The target is the sulfur reduction protein DsrE from a bacterium of the Terrabacteria group. Its binding site combines a helical stretch with neighbouring loops and strands, and the binder is a nanobody, numbered sequentially along its chain.

Target sequence: MKTLTMFLTTTPYAYENTHTAIQLARAALDKGYAVNLFASADGVHNFSRDQNPKGLPHASKEFAELMARGLRVELCGTCLNFRGIGADDFLPGAEPSSMKRLFGLMKLSDVFITLGS

Starting nanobody: QVQLQESGGGLVQAGGSLRLSCAASGGTHSIFGMAWFRQAPGKAREFAAGILPELDVTDYEDSVKGRFTISRDNAKNTMYLQMNSLKPEDTAVYYCAAKLSRRNIRLADESLYDYWGKGTQVTVSS

The site includes the target's helical K61, A64, E65, M67, A68 and R69, loop residues R49, G70, L91, P92 and G93, and strand residues R72 and E95. All structures and binding changes come from computational modelling, not measurement. Each trial is compared with the parent, the best design so far. Replacements always refer to nanobody residues.

## Trial 1: positions 52 and 59

Computed against the parent, L52→M with D59→R is strongly negative for binding. In CDR2, L52 originally grazes the target's A68, and D59 its R69. The variant has no reliable pose. Arginine beside R69 could cause charge repulsion, but its effect cannot be separated from the methionine's.

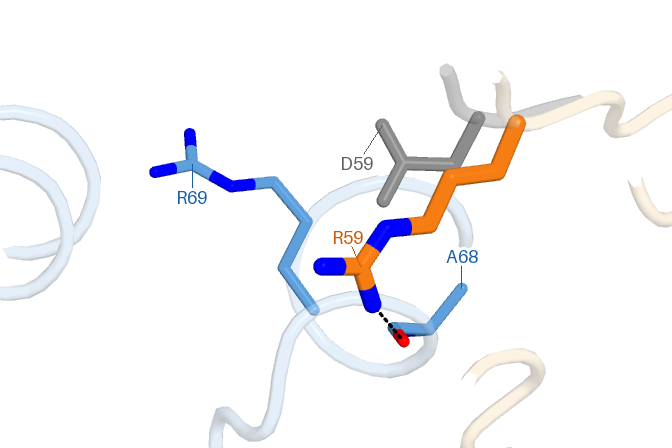
D59→R near the target's A68 and R69, with the old side chain gray, the new one orange and target residues blue. Here and below, any dashes link polar atoms that lie close in one sampled model; some don't hold up in repeat predictions, and the text doesn't count them.

## Trial 2: positions 106 and 110

Given R106→L and E110→P, the variant is expected to fall far short of the parent in binding. In the parent's CDR3, R106 rests against the target's G70, while E110 makes no lasting contact. The variant cannot be placed with confidence. Proline restricts the backbone and might disturb the loop even without touching the target.

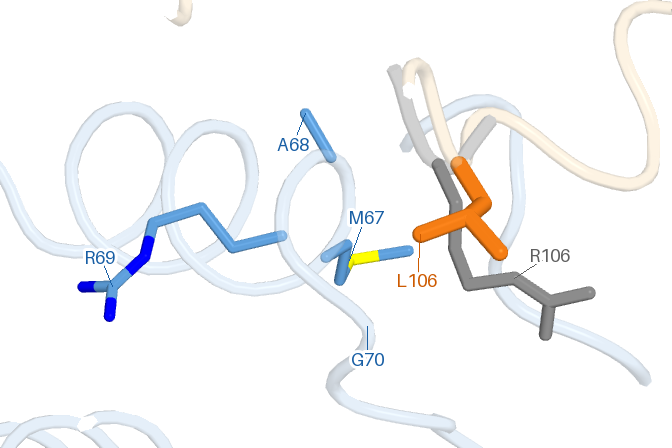
R106→L beside the target's M67, A68, R69 and G70.

## Trial 3: positions 56 and 106

The predicted effect of D56→Y with R106→V on binding is strongly negative. The parent's D56 forms a salt bridge with the target's K61 and a hydrogen bond to it involving the backbone. Tyrosine cannot supply that charge pairing, and valine removes the arginine lying against G70. With no dependable pose, either could be responsible.

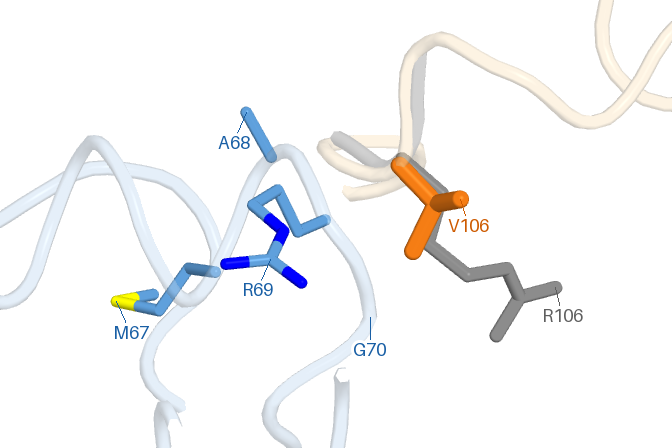
R106→V near the target's M67 to G70, with the variant laid onto the parent's pose.

## Trial 4: positions 105 and 106

The I105→E, R106→K variant is dropped, as it is predicted to bind far worse. Its placement is uncertain. Lysine preserves the charge of the residue next to the target's G70, whereas glutamate puts a charge where I105 meets the target's nonpolar M67. The cost of burying that charge is a plausible explanation.

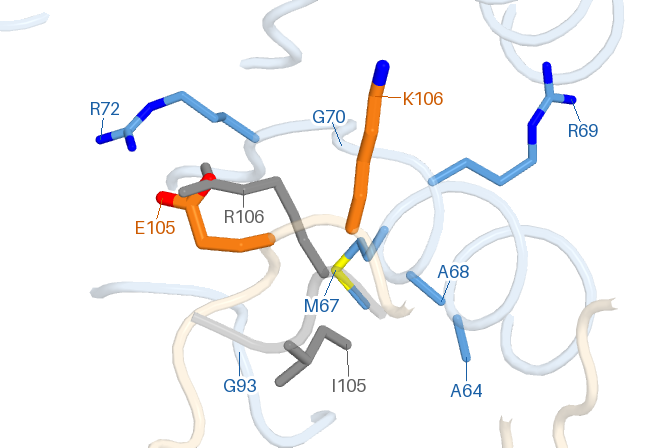
R106→K and I105→E among the target's A64, M67 to G70, R72 and G93.

## Trial 5: positions 103 and 105

The binder bearing R103→K and I105→L is predicted to engage the target more tightly, and becomes the parent. R103's salt bridge with the target's E95 gives way to simple packing by lysine. L105 keeps the contact with M67 and also reaches P92 and G93. Leucine branches farther from the backbone than isoleucine and may fit this nonpolar patch better, although the gain belongs to the pair.

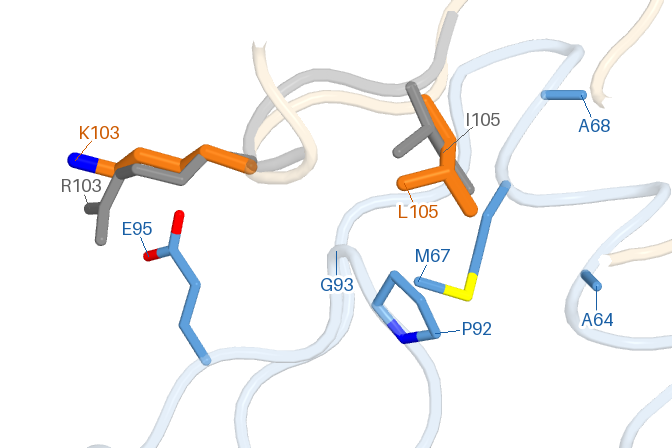
I105→L and R103→K with the target's A64, M67, A68, P92, G93 and E95.

## Trial 6: positions 55 and 102

For the L55→F, R102→K variant, predicted affinity falls. In CDR2, phenylalanine extends leucine's contact with the target's P92 to A64 and L91, and the binder's L105 also reaches A64. K102 keeps arginine's packing on P92 and backbone hydrogen bond with G93. However, the binder's F32 leaves P92, and D56 loses its backbone hydrogen bond to K61. The larger ring may gain contacts by displacing its neighbours.

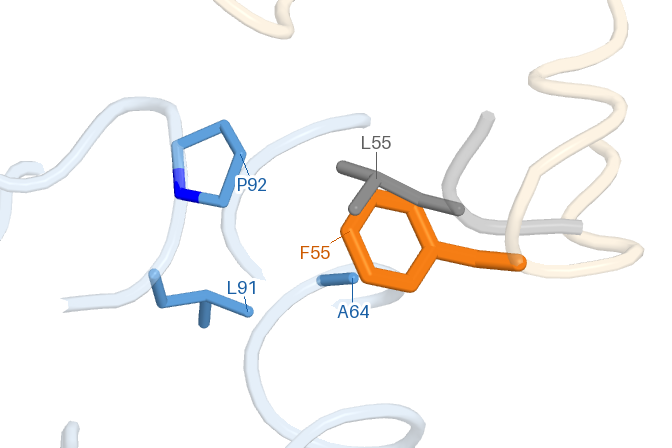
L55→F against the target's A64, L91 and P92.

## Trial 7: positions 30 and 102

Computed against the parent, S30→G with R102→K is essentially flat for binding, and neither is retained. Position 30 in CDR1 has no stable target contact before or after. K102 again holds the target's P92 and G93, and avoids arginine's close approach to the like-charged R49, with no evident benefit. This points to L55→F as the likelier liability in trial 6.

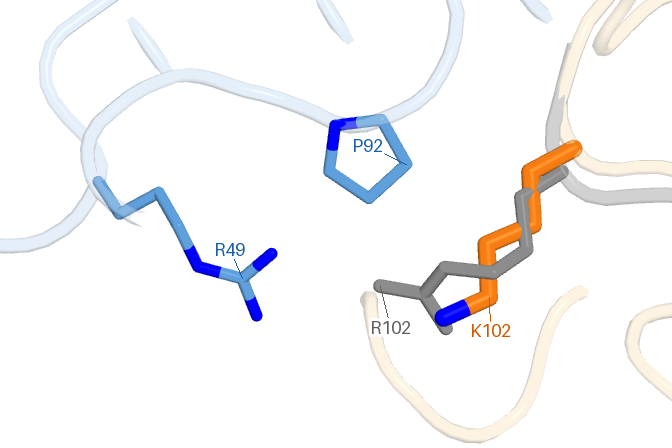
R102→K near the target's R49 and P92.

## Trial 8: positions 32 and 59

Given F32→Q and D59→F, the variant is expected to bind less well than the parent. Glutamine in CDR1 gives up the aromatic ring's contact with the target's P92. F59 lies against R69, which aspartate only brushes, and the binder's L52 and N104 gain packing on A68 and R72, respectively. These additions apparently fail to offset the lost ring contact and a broken salt bridge between D56 and the target's K61.

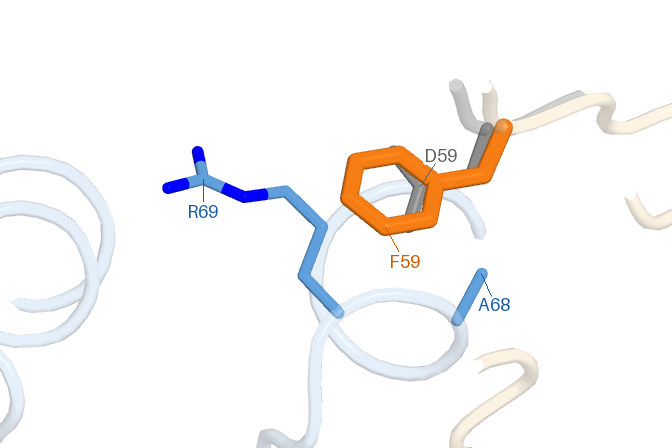
D59→F beside the target's A68 and R69.

## Trial 9: positions 52 and 57

The modelled effect of L52→M with V57→Q on binding is strongly negative, and no reliable pose emerges. The parent's V57 sits against the target's K61, A64 and E65, where a longer, polar glutamine may fit poorly. L52→M, at the edge of A68, also features in trial 1 and remains a suspect.

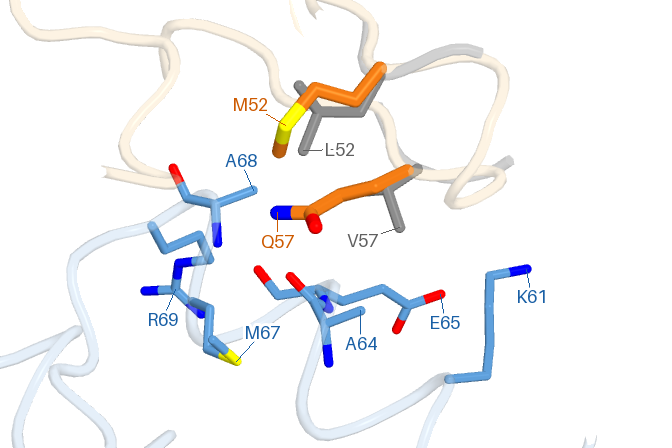
V57→Q and L52→M near the target's K61, A64, E65 and M67 to R69, with the variant laid onto the parent's pose.

## Trial 10: positions 52 and 59

The L52→E, D59→Q variant is set aside, with much weaker predicted binding and no trustworthy placement. Both original residues only skim the target, L52 at A68 and D59 at A68 and R69, so lost contacts explain little. L52 may instead support the shape of the binding loops.

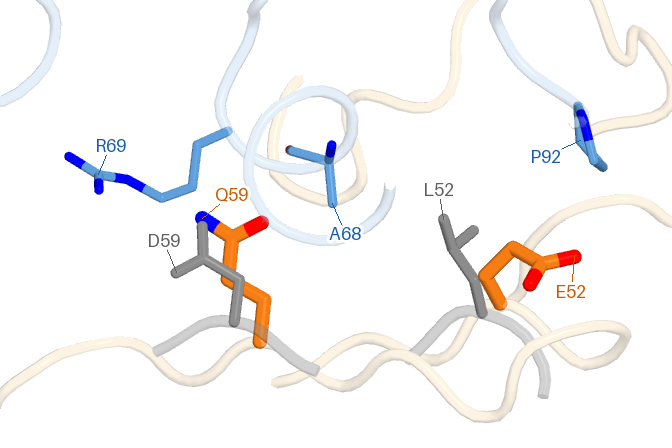
D59→Q and L52→E near the target's A68, R69 and P92.

## Trial 11: positions 59 and 106

The binder bearing D59→N and R106→A is expected to engage the target more tightly, and becomes the parent. N59 brushes the target's A68 and R69 as aspartate does. Alanine gives up arginine's packing on G70 and only grazes M67, A68 and G70. The new interactions arise at the binder's N104, which packs against and hydrogen-bonds to the target's R72. Removing a long, positive side chain may let CDR3 settle near the target's arginines, though N59 could also contribute.

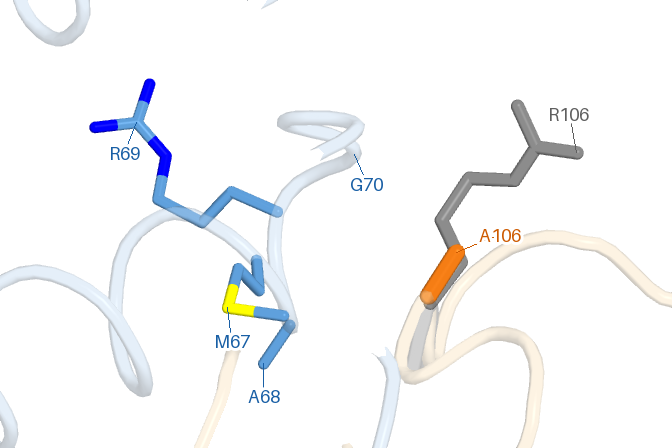
R106→A beside the target's M67, A68, R69 and G70.

## Trial 12: positions 105 and 106

For the L105→I, A106→Y variant, computed affinity falls relative to the parent. Isoleucine retains leucine's contacts with the target's M67, P92 and G93, and tyrosine packs against R69 and G70 more fully than alanine. The contacts alone do not explain the decline.

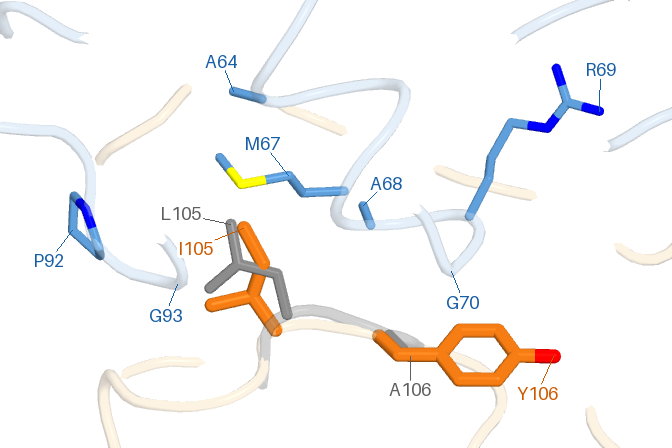
L105→I and A106→Y with the target's A64, M67 to G70, P92 and G93.

## Trial 13: positions 103 and 105

Computed against the parent, K103→H with L105→Y is strongly negative for binding. K103 by now only skims the target's R72, G93 and E95, and histidine is similarly peripheral. Y105 adds A64 to leucine's contacts, but the binder's F32 loses P92, and both E54 and R102 part from the target's R49, breaking the E54 salt bridge. Tyrosine may be too large for the patch, shifting the other loops.

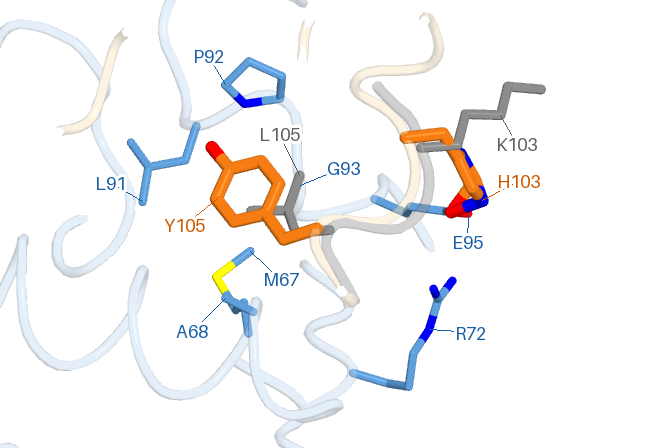
L105→Y and K103→H among the target's M67, A68, R72, L91 to G93 and E95.

## Trial 14: positions 56 and 57

Given D56→S and V57→T, the variant is expected to fall short of the parent in binding. Serine loses the salt bridge with the target's K61 and finds no other steady partner. Threonine, similar to valine in shape but more polar, keeps E65 and loses A64. The binder's L55 picks up A64, apparently without making up for these losses.

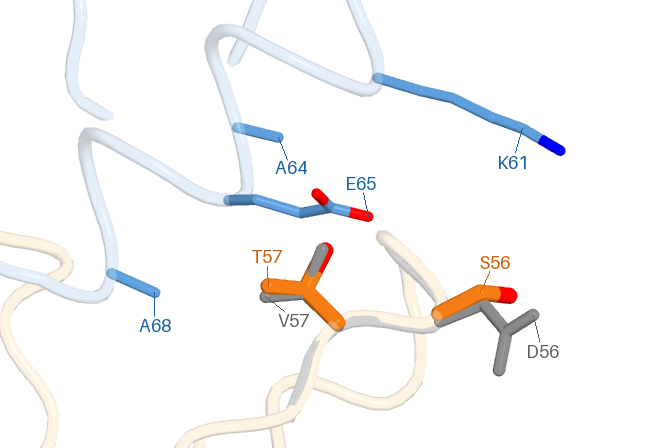
V57→T and D56→S near the target's K61, A64, E65 and A68.

## Trial 15: positions 105 and 106

The predicted effect of L105→I with A106→L on binding is strongly negative. I105 keeps the target's M67 and P92 but loses G93. L106 leans on R69, and the binder's N104 loses both its hydrogen bond and its packing with R72. Only position 106 differs from trial 12, so leucine appears less suitable there than the larger tyrosine, suggesting that shape matters as well as size.

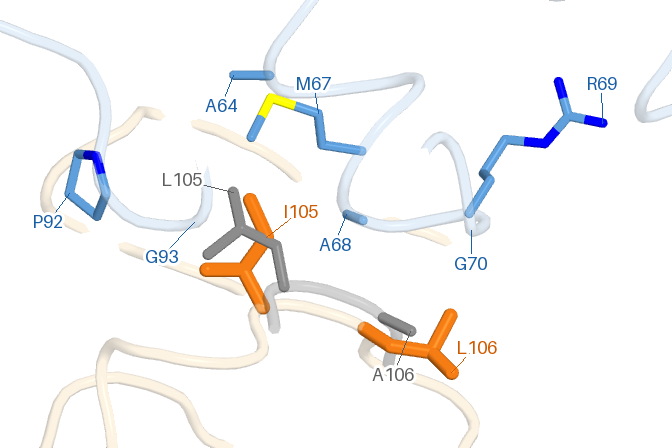
L105→I and A106→L with the target's A64, M67 to G70, P92 and G93.

## Final design and target preferences

The best design comes from trial 11 and carries D59→N, R103→K, I105→L and R106→A. It is predicted to bind far better than the starting nanobody, with a confidently modelled interface.

Final nanobody: QVQLQESGGGLVQAGGSLRLSCAASGGTHSIFGMAWFRQAPGKAREFAAGILPELDVTNYEDSVKGRFTISRDNAKNTMYLQMNSLKPEDTAVYYCAAKLSRKNLALADESLYDYWGKGTQVTVSS

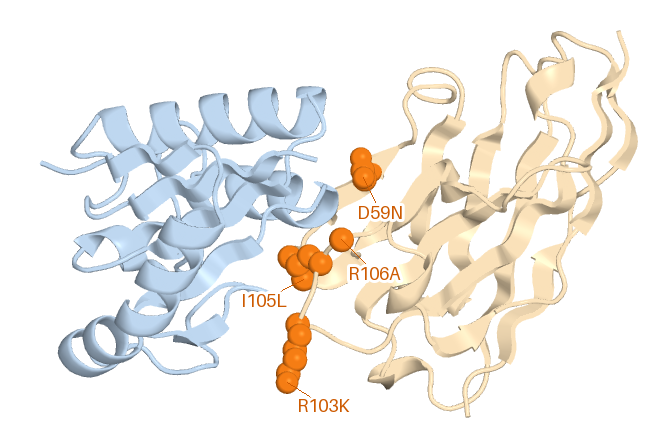
The final complex, with the target pale blue, the binder pale orange and side chains that differ from the start as orange spheres.

The predictions favor well-fitted nonpolar contacts flanked by polar anchors, although paired replacements leave individual contributions uncertain. In CDR3, leucine at 105 covers the target's M67, P92 and G93, and asparagine at 104 hydrogen-bonds to R72. The binder's R102 and L107 form backbone hydrogen bonds with G93 and A68, respectively, and lysine appears tolerated at 102. The binder's aromatic F32 meets P92, its compact V57 rests on A64 and E65, and its acidic E54 and D56 pair with R49 and K61.

At the margins, the predictions favor alanine at binder position 106 together with asparagine at 59, and keeping leucine at 52. They argue against aromatic bulk at 55 or 105, a charge at 105, polar residues at 32 or 57, removing the acid at 56, and enlarging A106. Added contacts tend to accompany weaker predicted binding when they come at the expense of existing anchors.